User: The target is a Streptomyces restriction endonuclease, possibly just one domain of it, and the binder is a 72-residue minibinder.

Target: MTGTDTFEAVFDPDGRITGDLPPDRETHEQLVRAVLAWSDAAVLDADGFEQVGLLLSGAGHVVADDVRRYASRLGEDDGKRLFAEIVLGEAAGRLPRPSSTLRGVQNKARLLRSLYERLDRLIETAPEPSETPSA

Starting binder: MEEFLSDDEGLKKQLKDLMPKFRSAYGNGSSNEALAALAKEAKKLIRALREIDDDDDAEVVKFIEFLVIGER

Where do they meet?

Expert: The target's site has a nonpolar patch around L82, F83 and I86, the acidic E90, a loop from R97 to T101, and a helix rich in arginines, including R110, R113 and R118. All structures and outcomes here are computed, with no binding measured.

User: Each round builds on the best design so far. First is V60I, where the binder's third helix rests against target E90. Would it make a poorer binder?

Expert: No, a better one is predicted, and V60I is kept. Isoleucine still meets E90, and its extra carbon may fill the space more snugly. Elsewhere, binder D55 gains a hydrogen bond to target S99, while those to target D78 and R118 disappear.

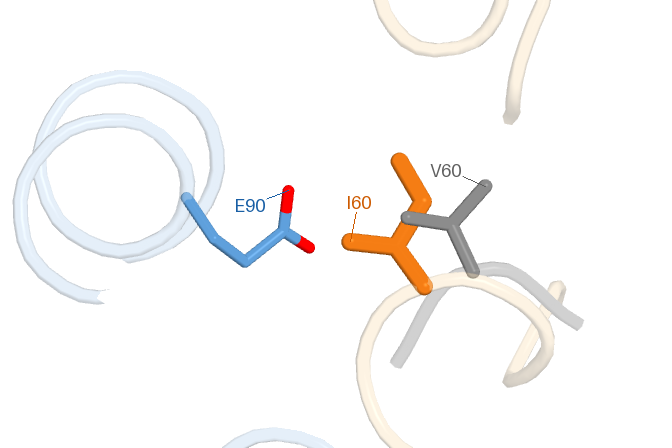
V60I beside target E90, with the old side chain gray, the new one orange and target residues blue. Dashes in these pictures mark polar contacts in a single prediction; a bond that most other predictions lack is treated as absent in the text.

User: Next is R23I+A36N+R50A. R23 has no steady target contact, A36 grazes target D77 and L82, and R50 bonds to target E90 and the G89 backbone. Would this strengthen the grip?

Expert: No, the predicted grip is far weaker, and the model cannot place the binder reliably. Losing R50's salt bridge is a plausible cause, though the mutations are not separated.

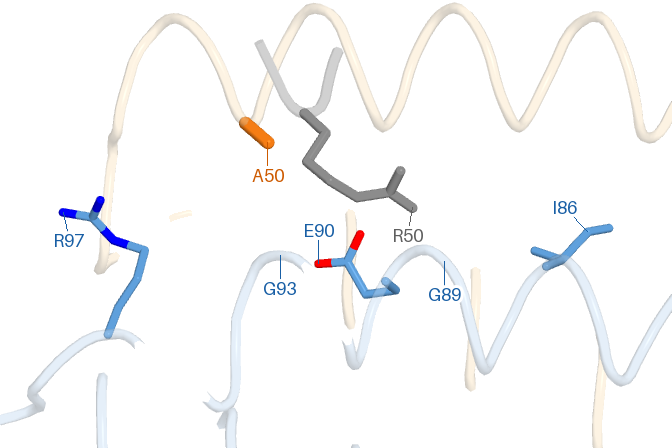
R50A near target G89, E90 and R97.

User: In F22L+A42D+D56W, F22 lies against target F83, A42 brushes I86, and D56 touches the target's T101, R103 and N107. Upgrade or downgrade?

Expert: A large predicted downgrade, with no dependable binding position. A charge beside nonpolar I86 could be costly, as could a bulky ring replacing a hydrogen-bonding aspartate.

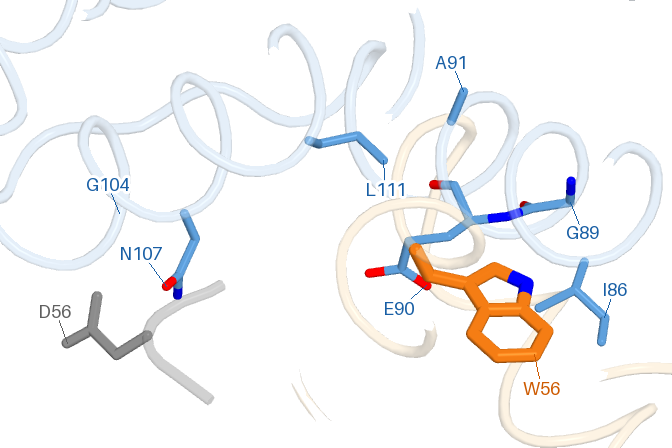
D56W overlaid on the earlier pose, near target G104 and N107.

User: A58 only skims target N107 and R110. Does A58N make the binder stick better?

Expert: No, computed binding is worse. Asparagine merely skims target R103 and N107, and binder R50 stops nestling against target G89. The contacts explain little, but asparagine generally suits a helix less than alanine.

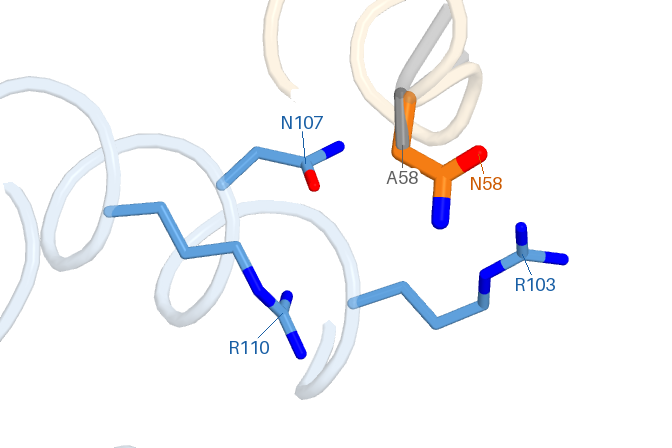
A58N with target R103, N107 and R110.

User: Suppose I46V shortens a second-helix residue that lightly touches target I86. What happens to binding?

Expert: It is predicted to weaken. Valine makes only glancing contact with target I86 and E90, and binder E65 loses its salt bridge to target R110. The link to that distant loss is unclear.

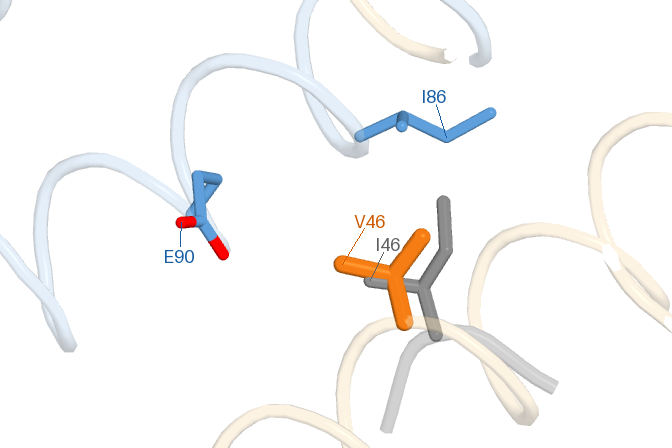
I46V with target I86 and E90.

User: Now I46V+D55E+V61I. I46 grazes target I86, D55 bonds to the target's R94, S99 and N107, and V61 leans on its R94 and R110. Would this make a poorer binder?

Expert: No, the prediction improves, and all three mutations are carried forward. E55 gives up the salt bridge to R94 but keeps its backbone bonds, adding hydrogen bonds to target T101 and the S100 backbone. I61 additionally reaches target L111, while V46 still grazes I86. Since I46V alone fares worse, the longer side chains at 55 and 61 probably supply the gain, in unknown shares.

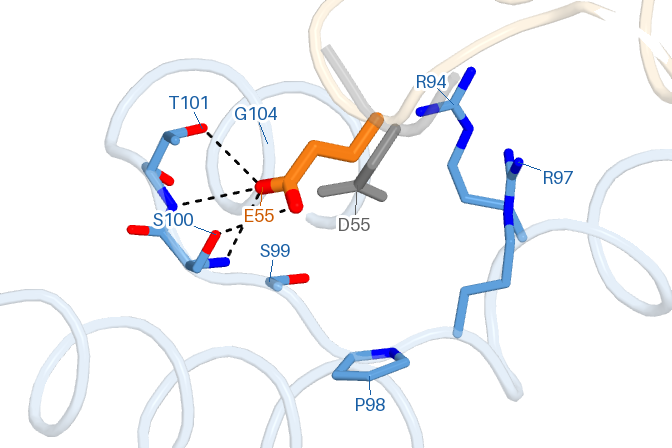
D55E beside the target loop from R97 to T101.

User: Take I61L+E65I+R72E. I61 contacts target R94, R110 and L111, E65 pairs with target R110 and R113, and R72 pairs with target E117. Would the grip strengthen?

Expert: No, it weakens sharply in the prediction, and the binder's placement becomes uncertain. Isoleucine cannot replace E65's salt bridges, and E72 could repel E117, so lost charge pairing is a likely contributor.

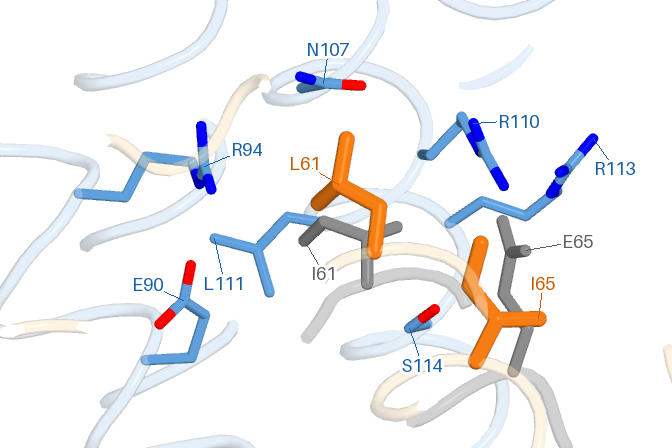
I61L and E65I overlaid on the earlier pose, near target R94, R110 and R113.

User: I64 sits against target V87 and E90. Is I64K an upgrade or a downgrade?

Expert: A steep predicted downgrade, leaving no trustworthy complex. Although lysine might seem a partner for E90, this spot probably needs a nonpolar side chain against V87, where burying a charge would be expensive.

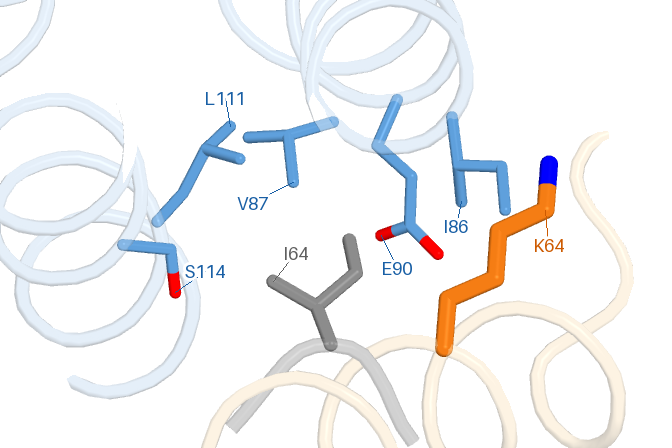
I64K near target V87, E90 and L111.

User: In K43N+D54E+E55R, K43 pairs with target E85 and touches I86, D54 brushes target R94 and R97, and E55 hydrogen-bonds into the target's loop. Does the binder stick better?

Expert: No, modelled binding is much worse, with no settled arrangement. Asparagine forfeits the salt bridge to E85, and arginine at 55 may fit poorly in a loop flanked by target arginines.

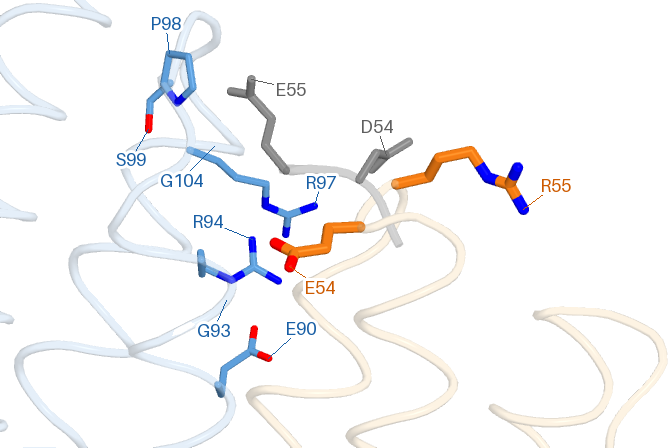
E55R and D54E overlaid on the earlier pose, near target R94, R97 and S99.

User: Suppose we introduce R50A+D57E+R72Q. R50 and R72 pair with target E90 and E117 respectively, and D57's backbone bonds to target R94 and N107. What happens?

Expert: Binding is expected to fall greatly, and the model finds no convincing fit. R50A again accompanies a collapse, which casts suspicion on it without isolating it.

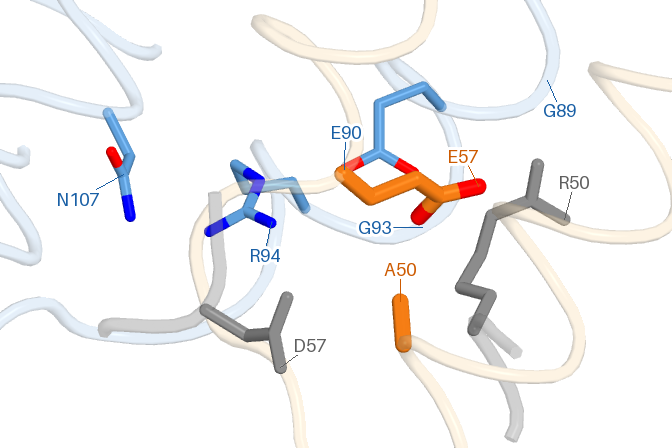
R50A and D57E overlaid on the earlier pose, near target E90, R94 and N107.

User: Consider V46N+E55M+V68H. V46 grazes target I86, E55 grips the target's loop, and V68 rests on target E117. Would this make a poorer binder?

Expert: Yes, a far poorer one by prediction, with its position unresolved. Methionine cannot reproduce glutamate's hydrogen bonds, and polar asparagine may suit I86 badly.

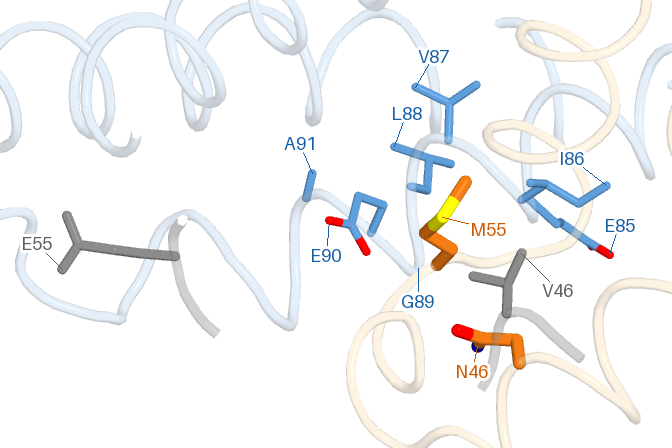
E55M and V46N overlaid on the earlier pose, near target I86, G89 and E90.

User: With Y26E+R50M+L67R, both Y26 and L67 start against target F83, and R50 holds target G89 and E90. Would the grip strengthen?

Expert: No, the computed grip is much weaker, and no reliable complex emerges. Placing charges around F83's aromatic ring while removing the charge facing E90 plausibly mismatches both surfaces.

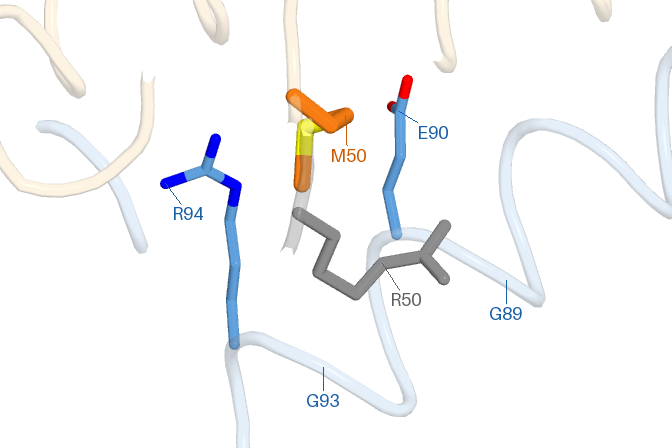
R50M near target G89, E90 and R94.

User: How about D56L+I61V+E71K? D56 bonds to target T101, G104 and N107, I61 meets target R94, R110 and L111, and E71 touches target F83 and pairs with R118. Upgrade or downgrade?

Expert: A major predicted downgrade, with the binder's location in doubt. Leucine cannot form side-chain hydrogen bonds, and lysine could repel R118. Valine at 61 is tolerated in earlier designs, so it seems the least likely cause.

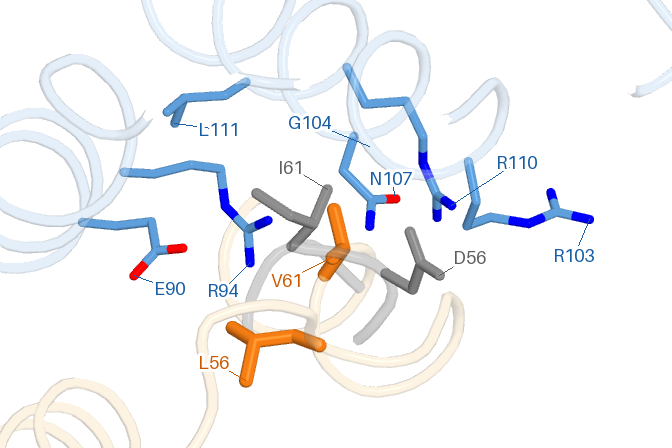
D56L and I61V overlaid on the earlier pose, near target R94, N107 and R110.

User: In A36N+K40R+V68E, A36 skims target D77 and L82, K40 pairs with that D77 and touches L82, and V68 lies on target E117. Does the binder stick better?

Expert: Yes, predicted binding improves, and this becomes the best design so far. N36 hydrogen-bonds to the D77 backbone and rests on L82, R40 keeps the salt bridge, and E68 adds a hydrogen bond to target S114. Binder F22 and A39 lose touch with target F83. The new polar bonds may outweigh that, though no single mutation can be credited.

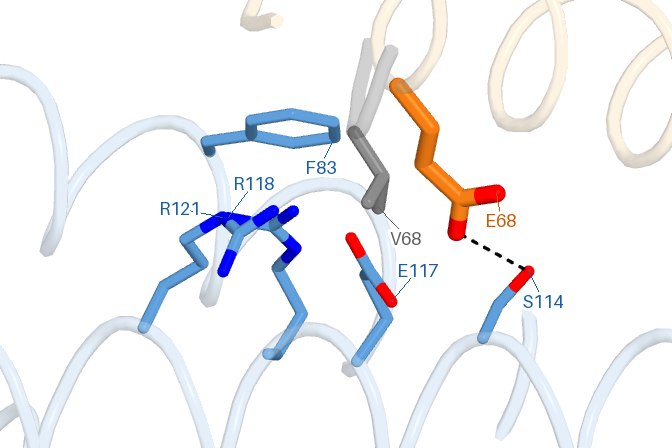
V68E with target S114, E117 and R118.

User: Suppose R72Q replaces the binder's last residue, which forms a salt bridge with target E117. What happens?

Expert: Little change is predicted, and the mutation is not kept. Glutamine only brushes E117, while binder R40 gains contact with target L82 and binder I52's backbone bonds to target R97. A salt bridge at a chain end may be worth little, or those gains may offset it.

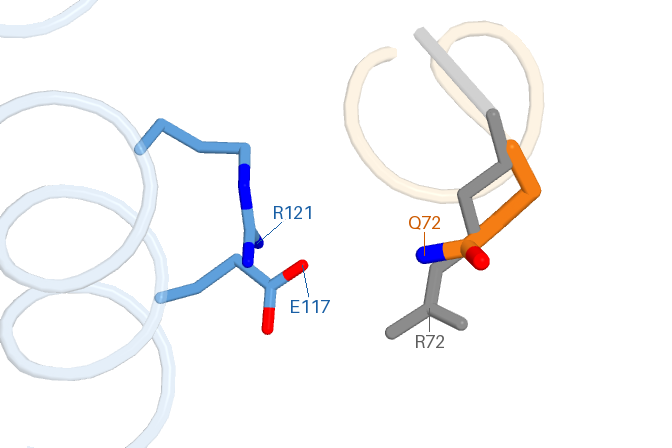
R72Q with target E117 and R121.

User: Next, E55N+L67A+E68K. E55 bonds to target S100 and T101, L67 touches target F83, and E68 meets target S114 and E117. Would this make a poorer binder?

Expert: Yes, a much poorer one in the model. N55 shifts to target R97 and P98, losing the bonds to S100 and T101. A67 still touches F83, and K68 trades the S114 bond for a salt bridge with E117. That new pair evidently cannot make up for the losses, and asparagine may be too short for the loop.

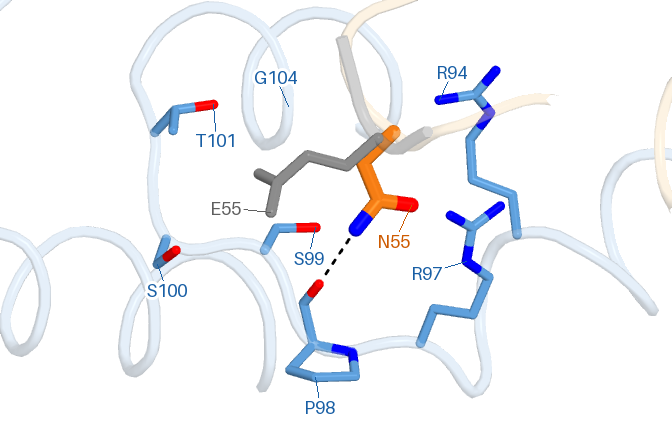
E55N beside target R97, P98, S100 and T101.

User: In E55Q+D57I+L67I, E55 holds the target's loop, D57's backbone bonds to target R94, and L67 contacts target F83. Would the grip strengthen?

Expert: No, the predicted grip is far weaker, and the binder docks differently. Q55 just grazes target R121, and neither isoleucine keeps a steady contact. Removing two negative charges may undermine the binder loop's attraction to the arginines opposite.

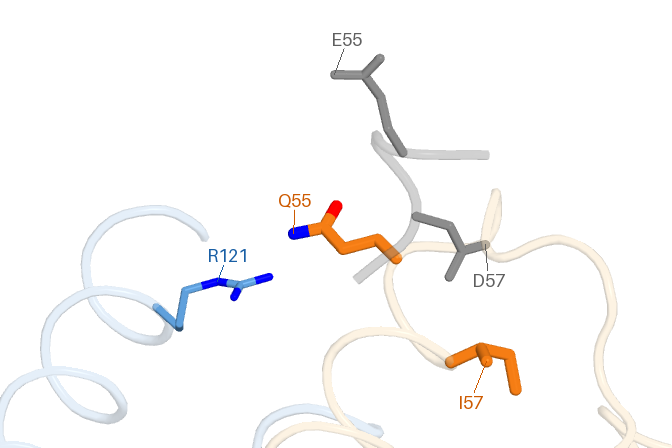
E55Q and D57I with target R121, the old binder overlaid on the new pose.

User: For A42T+L67A+E68D, A42 sits on target I86, L67 on target F83, and E68 on target S114 and E117. Upgrade or downgrade?

Expert: A large predicted downgrade. T42 and A67 keep their partners, and D68 retains the S114 bond while gaining a salt bridge with target R118. Elsewhere, binder R50 loses its bond to target R97. The contacts do not readily explain such a drop, although alanine may cover F83 less well than leucine.

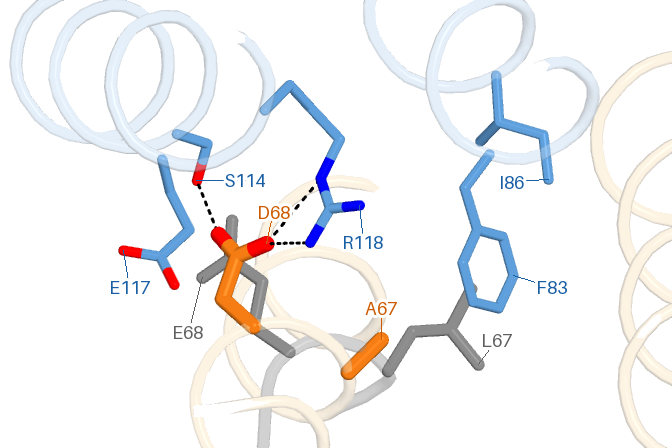
E68D and L67A near target F83, S114 and R118.

User: Which design comes out best, and what does this target want?

Expert: The round 14 design, carrying A36N+K40R+I46V+D55E+V60I+V61I+V68E, has a confidently modelled interface and is predicted to bind far better than the start.

Final binder: MEEFLSDDEGLKKQLKDLMPKFRSAYGNGSSNEALNALAREAKKLVRALREIDDEDDAEIIKFIEFLEIGER

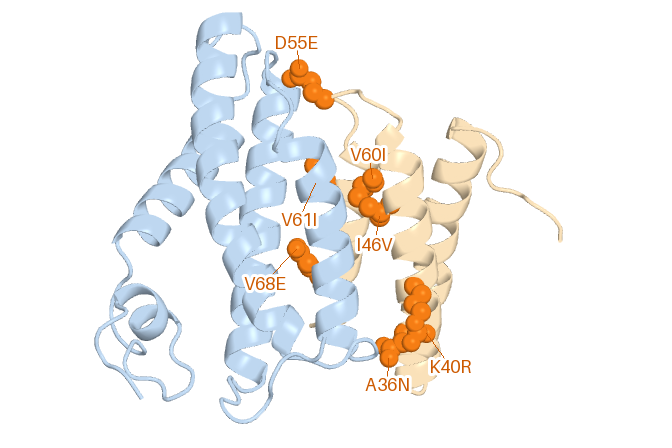
The final complex, with the target pale blue, the binder pale orange and changed side chains as orange spheres.

The predictions favor a nonpolar center, with isoleucines at binder positions 60, 61 and 64 against the target's V87, E90 and R94, and leucine at 67 against its F83. They favor an acidic binder loop, with E55 and D56 hydrogen-bonding around target T101.

Along the binder's second helix, they favor N36 and R40 facing target D77, K43 facing target E85, and arginine at 50 near the target's R97 backbone. Along the third, they favor E65 facing target R110 and R113, E68 facing target S114, and E71 facing target R118. Position 72 tolerates glutamine.

The clearest things to avoid are lysine at 64 and, less severely, asparagine at 58. Removing R50, replacing E55 or shrinking L67 also looks risky, though that evidence comes only from combined mutations.